Editing a minibinder against a TfoX N-terminal domain protein

The surface that this binder covers is a patch of strands and loops on a TfoX N-terminal domain-containing protein from Bacteroidota. It mixes methionines, aromatic rings and glycines with positively charged lysines and arginines.

The target sequence: MEMEEKLASIGKISTKRMFGGHGLFHDGKMFGMIDSKGQQYLKADDSLKAEFEAKGAEKHKRMPYYSIPAEVVDDLDELLSWAKSAINATK

The starting minibinder, 67 residues long: SDEEMTARDVVRLVRADGDPENIVDILAFAGYSAKEPEDRRILARALLREGRAIPRIARESARDILA

Predicted structure:
């Protein structure tokens, strides 16, 4: 199941191809990304990043985006919780 | 080409966007994803072609991509 399909219940979710990767958008605002190796990341602010790191997320080298652990990607309820938190942090 | 279409899609996103943080994120990821030097040139050229039709921060990013 593709990431956009997994997150569809949130509403206003879209993906856009950007050369070798894909951006994840909610209502036009980027909150996540998928790199050319298929690694998914979610944006976090200062308060959210500590929560993500405690659960095994790792920061992208250059951007304030944090990797989604494989066990989270495979647990739809947890994935939706992470995505909603990231979307909220972009506001 | 596919790369030129992708560059035009990125331009469309940043042209319509009024949020500098969103523009920075879009362009940072697009530049990171454009691994080949030619892809980076395609992206930068598409942005610079827009001139003042895109926000200043997008024009600055395009110049940084070319540097």
């Amino acid at each position: 199941m593709e990431m956009e399909e997994k997150l569809a219940s949130i509403g206003k979710i879209s993906t856009k191809r950007m050369f070798g990767g894909h951006g994840l958008f909610h209502d036009g605002k980027m909150f996540g990304m998928i790199d050319s190796k298929g690694q998914q990341y979610l944006k976090a602010d200062d308060s959210l990043k500590a929560e993500f790191e405690a659960k095994g997320a790792e920061k992208h080298k250059r951007m304030p985006y944090y990797s989604i652990p494989a066990e989270v990607v495979d647990d739809l309820d947890e994935l939706l919780s992470w995505a909603k938190s990231a979307i909220n942090a972009t506001k | 080409s596919d790369e030129e279409m992708t560059a035009r899609d990125v331009v469309r996103l940043v042209r319509a966007d009024g949020d500098p943080e969103n523009i920075v994120d879009i362009l940072a990821f697009a530049g990171y994803s454009a691994k080949e030097p030619e892809d980076r040139r395609i992206l930068a050229r598409a942005l610079l072609r827009e001139g003042r039709a895109i926000p200043r921060i997008a024009r600055e990013s395009a110049r940084d991509i070319l540097a």

At the outset, the binder's second helix lies across the target's Met18, Phe25, Met30, Met33 and Met63, and its acidic side chains meet the target's Lys43. Several parts of the binder gather around Phe19, on a target loop. The structures and outcomes here are all computed, with prediction rather than experiment settling each comparison. Each round edits the best design so far, and edits are carried forward only when they improve on it.

1. What does Glu3→Trp do in the binder's opening loop? It is expected to reduce affinity sharply. The glutamate rests against the target's Phe19, whereas the tryptophan finds no lasting partner, and the binder's Asp39 loses touch with Phe19 too. Placing one aromatic ring near another does not ensure that they stack.

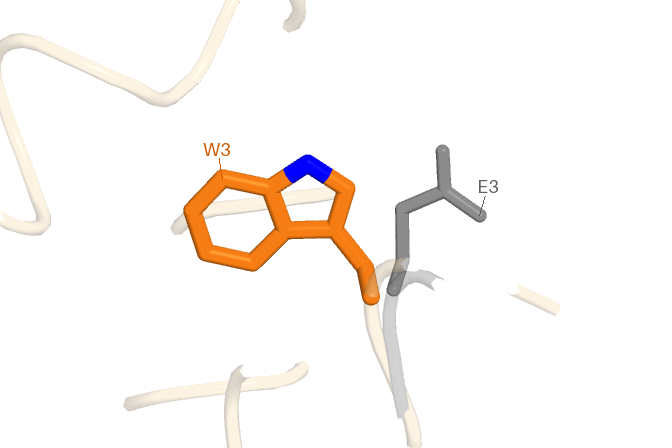
Glu3→Trp is shown with no target residue near enough to draw; in the close-ups, old side chains are gray, new ones orange and target residues blue. In every panel, a dashed line is a polar contact in that particular model; only those that persist from model to model count as bonds in the text.

2. How about Glu3→Pro/Asp64→Glu, in that loop and the fourth helix? This pair is expected to enhance affinity, and both edits are kept. The proline only grazes the target's Phe19, and neither acid at binder position 64 holds a steady contact here. Proline may help by restricting the loop, but the contacts do not explain the gain.

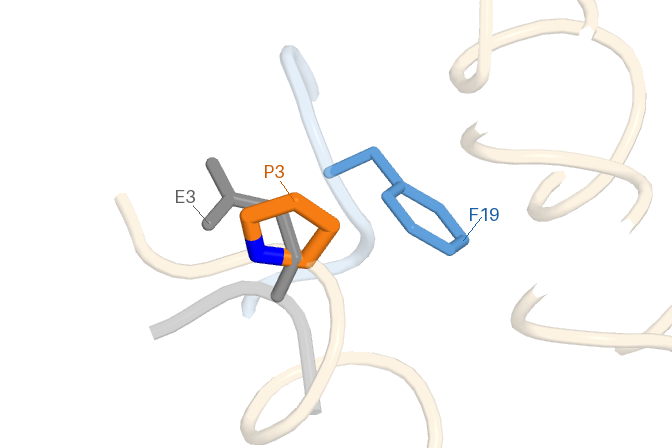
Glu3→Pro beside the target's Phe19.

3. What follows from Asn22→Glu/Lys35→Tyr, in the second helix and the loop after it? A large loss of affinity is predicted. The binder's Asn22 hydrogen-bonds to the backbone of the target's Gly28 and Met30 and leans on its Lys29, while binder Lys35 just brushes target Ser36. The variant cannot be placed reliably, so its contacts are unknown. Glutamate is longer than asparagine and lacks its hydrogen-bond donor, which may matter here.

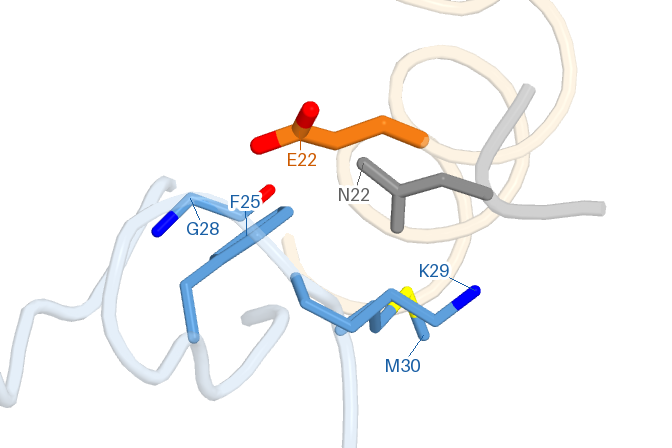
Asn22→Glu, overlaid on the earlier pose, with the target's Phe25, Gly28, Lys29 and Met30.

4. How does Ser1→Leu/Ser33→Trp fare, at the chain's start and in the second helix? Affinity is expected to fall steeply. Both serines touch the target only lightly; both replacements reach its Phe19, and the tryptophan also meets its Met33. But the binder shifts, and its Glu21 loses the salt bridge to target Lys43. The added bulk seems to win local contacts at the expense of the overall fit.

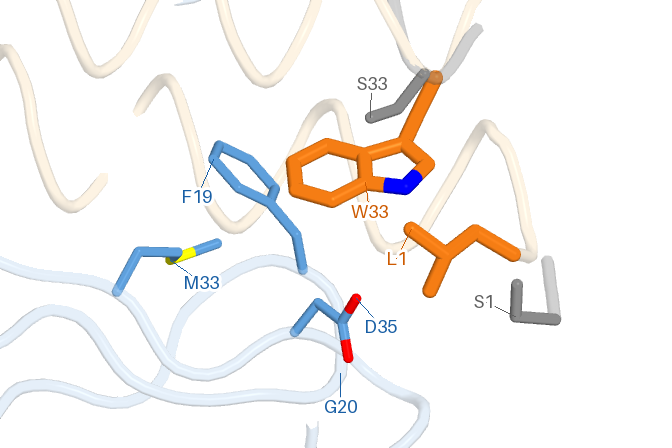
Ser1→Leu/Ser33→Trp with the target's Phe19, Gly20, Met33 and Asp35.

5. What about Leu13→Val in the first helix? It is expected to reduce affinity greatly. Leucine lies against the target's Lys16, while valine contacts its Met18 instead, and binder Phe29 loses target Gly23. The shorter side chain probably cannot reach the lysine's hydrocarbon stem, and valine is also less suited to a helix.

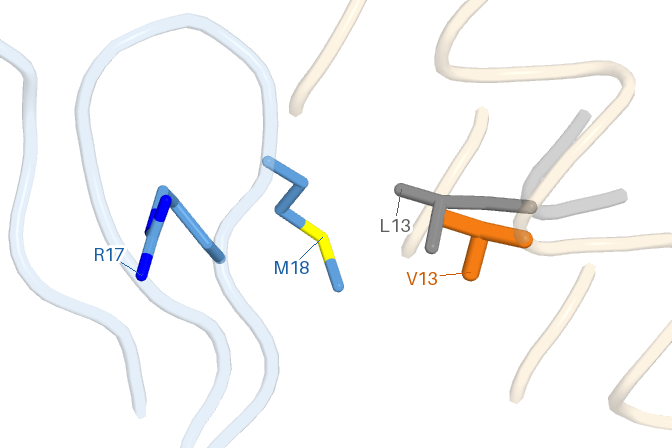
Leu13→Val near the target's Arg17 and Met18.

6. Does Asp25→Leu, in the second helix, help or hurt? Predicted affinity drops a long way. The aspartate forms a salt bridge with the target's Lys43 and a hydrogen bond with its Tyr65. Leucine touches both, along with the target's Met30 and Pro64, but can make neither polar bond. Broader nonpolar contact appears to be a poor substitute.

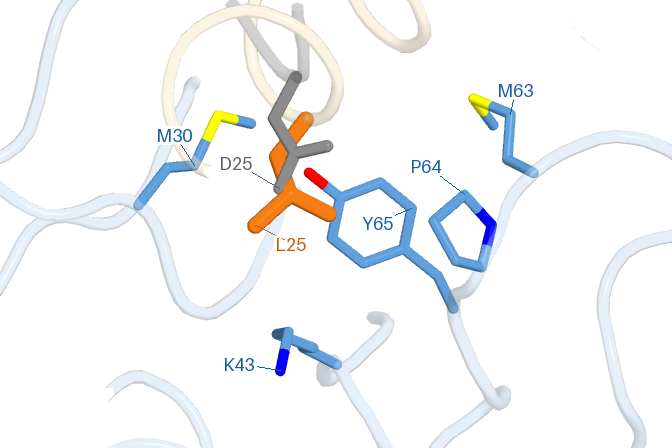
Asp25→Leu among the target's Met30, Lys43, Met63, Pro64 and Tyr65.

7. Where does Thr6→Ser/Asn22→Val lead, in the opening loop and second helix? It leads to much weaker predicted binding. The threonine sits against the target's Met18 and Phe19, whereas serine only skims Phe19. Valine still meets target Lys29, but its side chain cannot hydrogen-bond to the neighboring backbone. Either edit could account for the loss.

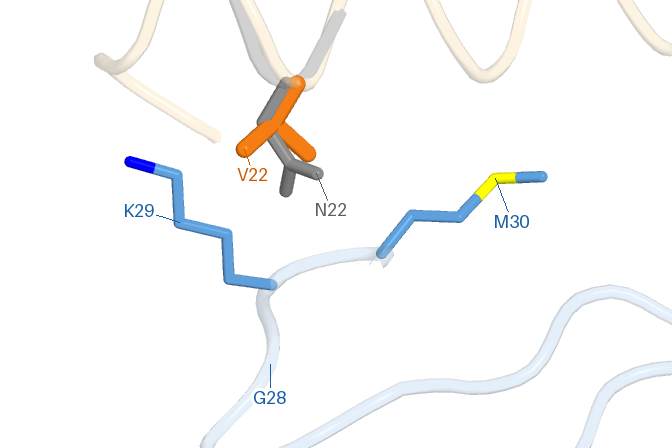
Asn22→Val with the target's Gly28, Lys29 and Met30.

8. And Asn22→Asp/Ser33→His, both in the second helix? Together they are expected to reduce affinity. Aspartate keeps the backbone hydrogen bond to target Met30 but loses the one to Gly28, as fits a side chain that can accept but not donate. Histidine trades serine's light contacts for the target's Asp35 and a hydrogen bond to its His60. Meanwhile, binder Ile26 leaves target Phe25.

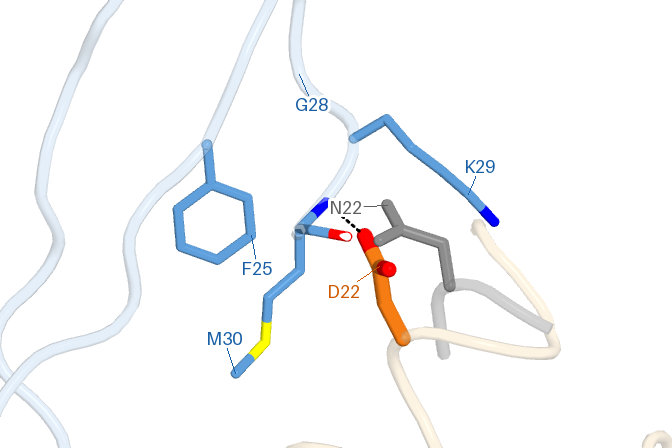
Asn22→Asp with the target's Phe25, Gly28, Lys29 and Met30.

9. What happens with Asn22→Arg/Asp39→Gln, in the second and third helices? The pair is expected to reduce affinity severely. Glutamine stays against the target's Phe19, as aspartate does. Arginine contacts target Lys29 without asparagine's backbone hydrogen bonds, and binder Asp19 loses its salt bridge to that lysine. A new positive charge may be unwelcome there, although the edits are not separated.

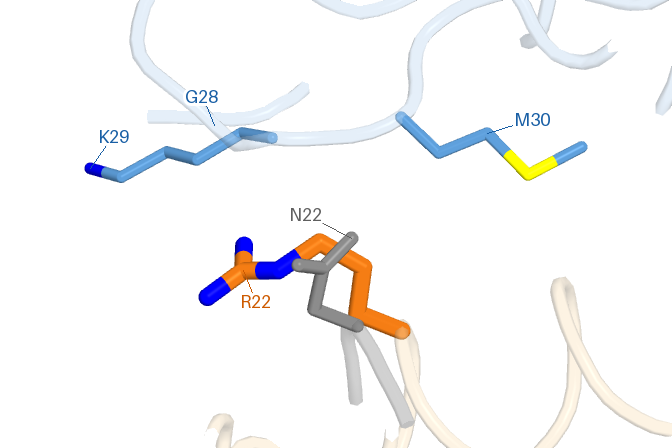
Asn22→Arg beside the target's Gly28, Lys29 and Met30.

10. What is the effect of Phe29→Leu/Arg59→Ala, in the second and fourth helices? Affinity is expected to stay about the same, so the pair is not kept. The phenylalanine spreads over the target's Met18, Met30, Met33, Met63 and the strand from Gly21 to Gly23; leucine retains only Met33. Binder position 59 has no stable contact either way. New contacts elsewhere, including a salt bridge from binder Asp17 to target Lys16, may compensate.

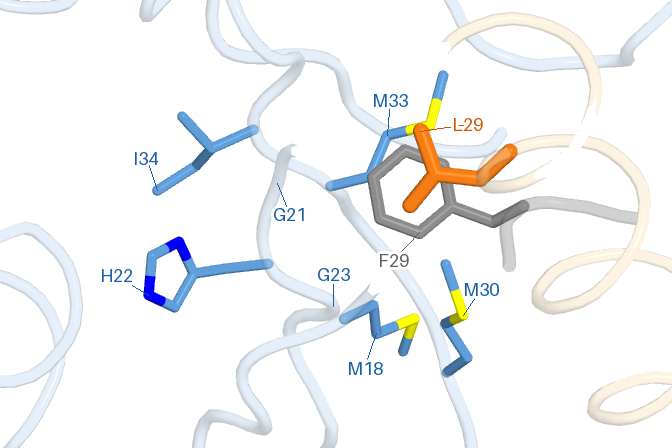
Phe29→Leu with target residues including Met18, His22, Met30 and Met33.

11. How does the design respond to Ile57→Val in the fourth helix? The edit is expected to enhance affinity and is carried forward. Neither side chain steadily touches the target. Elsewhere, the binder's Met5 takes over from its Thr6 against target Met18, and binder Tyr32 gains the target's Lys61 and Met63. A subtle repacking of the binder is possible, but no direct contact explains the result.

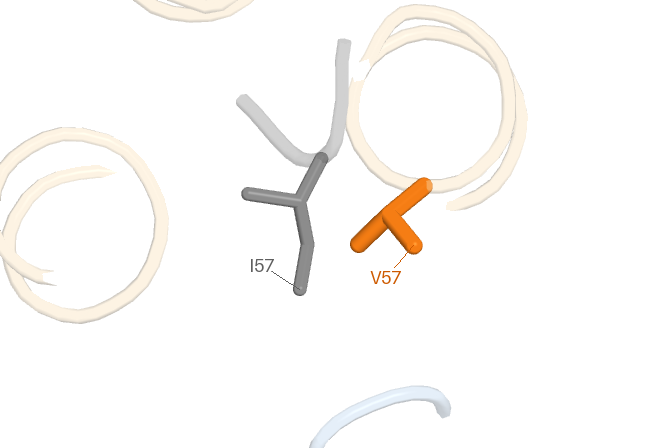
Ile57→Val, with no target residue close enough to show.

12. What comes of Ala28→Met/Ile54→Lys, in the second helix and a later loop? Predicted affinity rises, and both edits join the best design so far. Alanine contacts only the target's Met63, while the longer, flexible methionine also lies along its Arg62. The lysine brushes target Pro64, where isoleucine has no steady contact. Methionine's reach is a plausible cause, though it is not tested alone.

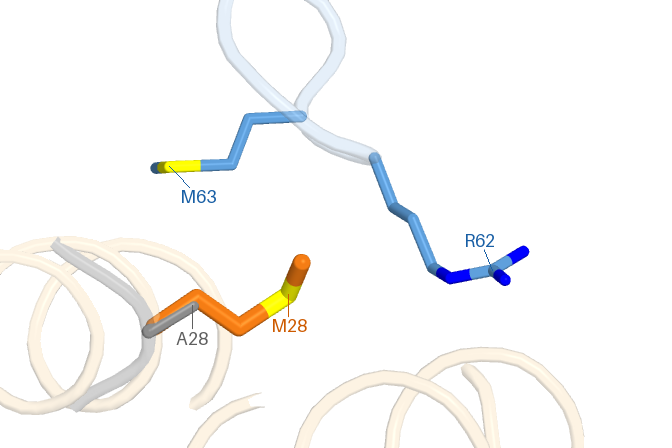
Ala28→Met with the target's Arg62 and Met63.

13. What of Ile26→Met/Lys54→His, in the same helix and loop? This combination is expected to reduce affinity. Methionine keeps isoleucine's contact with the target's Phe25 but exchanges its Met30 for Met18, and histidine gives up the faint contact with target Pro64. The binder's Glu4 also lets go of the target's Met18 and Phe19, so some of the cost may arise away from the edits.

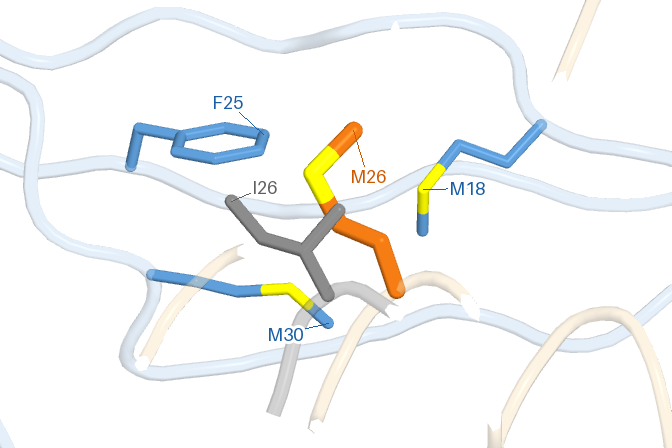
Ile26→Met among the target's Met18, Phe25 and Met30.

14. How does Met5→Ala/Asp39→Tyr turn out, in the opening loop and third helix? Modelled affinity falls heavily. The methionine nestles against the target's Lys16 and Met18, and its backbone hydrogen-bonds to that of target Arg17. Alanine keeps none of this, tyrosine loses aspartate's contact with target Phe19, and the binder shifts. The methionine may help hold the loop against the target strand.

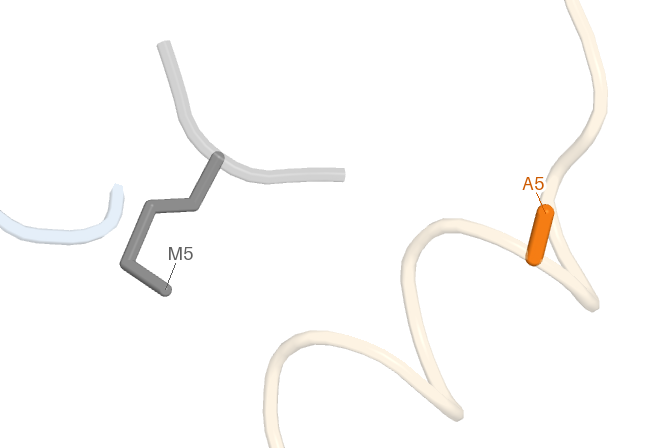
Met5→Ala, with no target residue within drawing range.

15. Which way does Glu4→Tyr/Phe29→Ile go, in the opening loop and second helix? It is expected to reduce affinity by a wide margin. The glutamate runs along the target from Arg17 to Phe19 and hydrogen-bonds to the backbone of Phe19 and Gly20; tyrosine merely grazes Arg17. Isoleucine keeps the target's Met30, Met33 and Met63 but loses Met18, Gly21 and His22. Binder Met5 also loses its backbone bond, suggesting that both loop and helix are loosened.

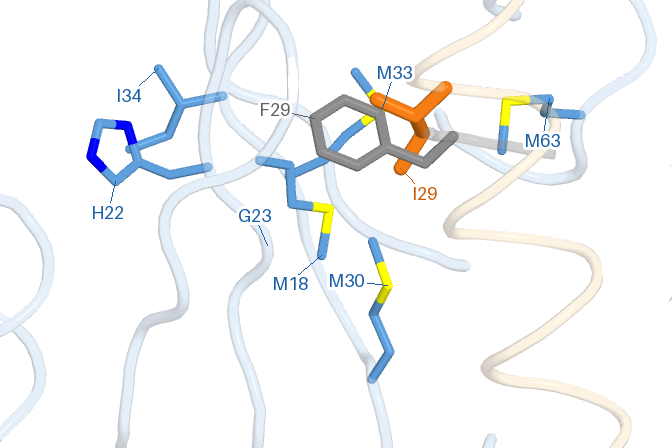
Phe29→Ile with target residues including Met18, His22, Met30, Met33 and Met63.

16. What does Ala30→Leu bring to the second helix? It brings a large predicted loss of affinity. Alanine touches the target's Phe19, and leucine adds its Met18. However, the binder's Asp2, Glu4 and Met5 lose contacts with the target's Arg17, Met18 and Lys16, respectively. The larger side chain probably crowds the opening loop.

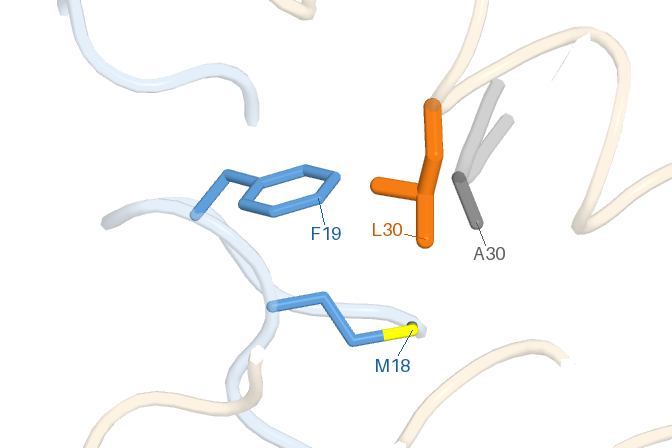
Ala30→Leu beside the target's Met18 and Phe19.

17. What if the edits are Phe29→Leu/Asp39→Glu, in the second and third helices? Lower affinity is expected. Leucine holds the target's Met18, His22, Met30 and Met33 but misses Gly21 and Met63, while glutamate preserves the contact with target Phe19. Binder Glu4 loses its hydrogen bond to target Gly20. Since the same leucine is tolerated in round 10, the partner edit or the changed background may make the difference.

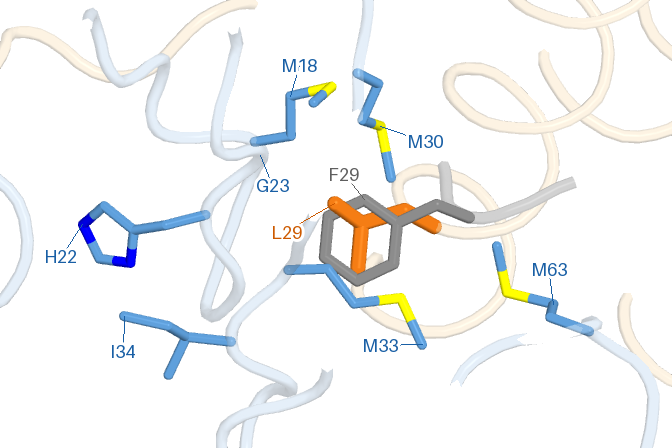
Phe29→Leu with target residues including Met18, His22, Met30, Met33 and Met63.

18. How does Ser33→Val play out at the end of the second helix? Predicted affinity is essentially unchanged, and serine stays. Both side chains meet the target's Phe19. Valine also reaches its Asp35, and binder Tyr32 picks up target His60, but these additions apparently count for little.

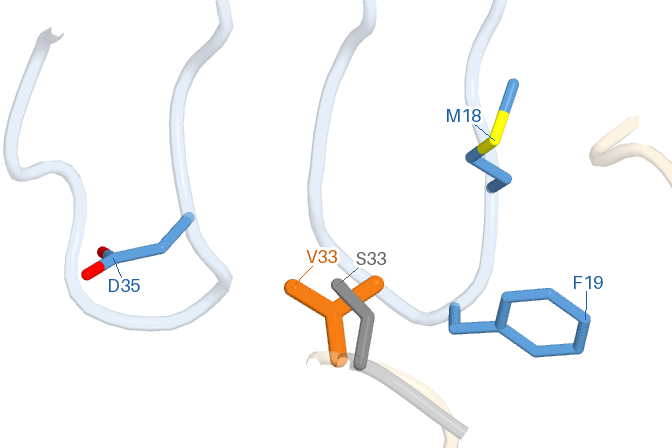
Ser33→Val with the target's Met18, Phe19 and Asp35.

19. What does Glu4→Val/Met5→Asp do to the opening loop? It is expected to reduce affinity. Valine makes a backbone hydrogen bond with the target's Arg17, and aspartate forms a salt bridge with it. Gone are glutamate's bonds to the target's Phe19 and Gly20 backbone and methionine's contacts with its Lys16 and Met18. Gripping the arginine alone seems less useful than lying along the whole segment.

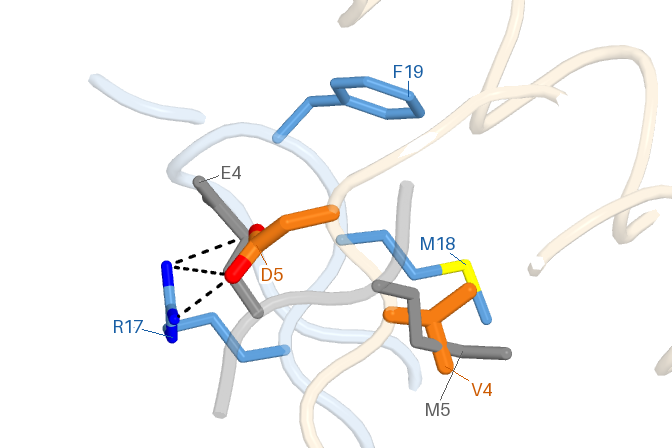
Glu4→Val/Met5→Asp with the target's Arg17, Met18 and Phe19.

The best design overall comes from round 12. It carries Glu3→Pro/Ala28→Met/Ile54→Lys/Ile57→Val/Asp64→Glu and is expected to bind far more strongly than the starting design, with a confidently predicted interface.

Its sequence: SDPEMTARDVVRLVRADGDPENIVDILMFAGYSAKEPEDRRILARALLREGRAKPRVARESAREILA

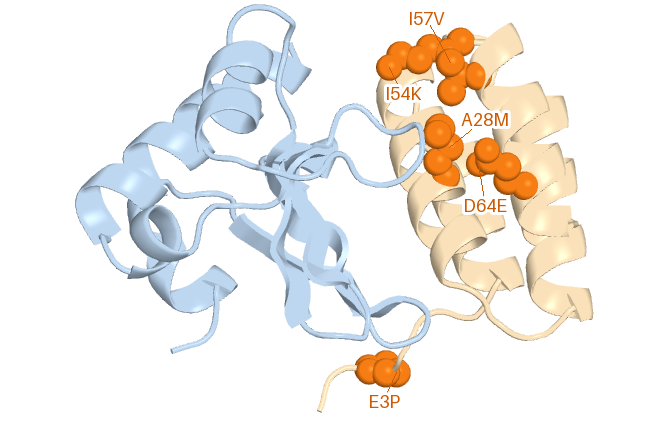
The whole final complex, with the target pale blue, the binder pale orange and the side chains that differ from the start as orange spheres.

So what does this target want from a binder? The predictions favor a helix with both polar anchors and a nonpolar face. The binder's Asn22 offers a short amide to the backbone of the target's Gly28 and Met30, and every variant replacing it fares worse, though always alongside another edit. Acids answer the target's positive charges: binder Asp19 pairs with Lys29, binder Glu21 and Asp25 with Lys43, and binder Glu60 and Glu64 with Arg62. On the nonpolar face, the binder's Ile26, Met28 and Phe29 cover the target's Phe25 and methionines, with leucine tolerated at position 29 in only one setting.

Along the target's Lys16 to Gly20, the predictions favor the binder's Glu4 for backbone hydrogen bonds, its Met5 and Leu13 for nonpolar reach, and small side chains at its positions 30 and 33. They argue against bulk at those last two sites, a nonpolar replacement for binder Asp25, and edits that gain a local contact while pulling the opening loop off the target.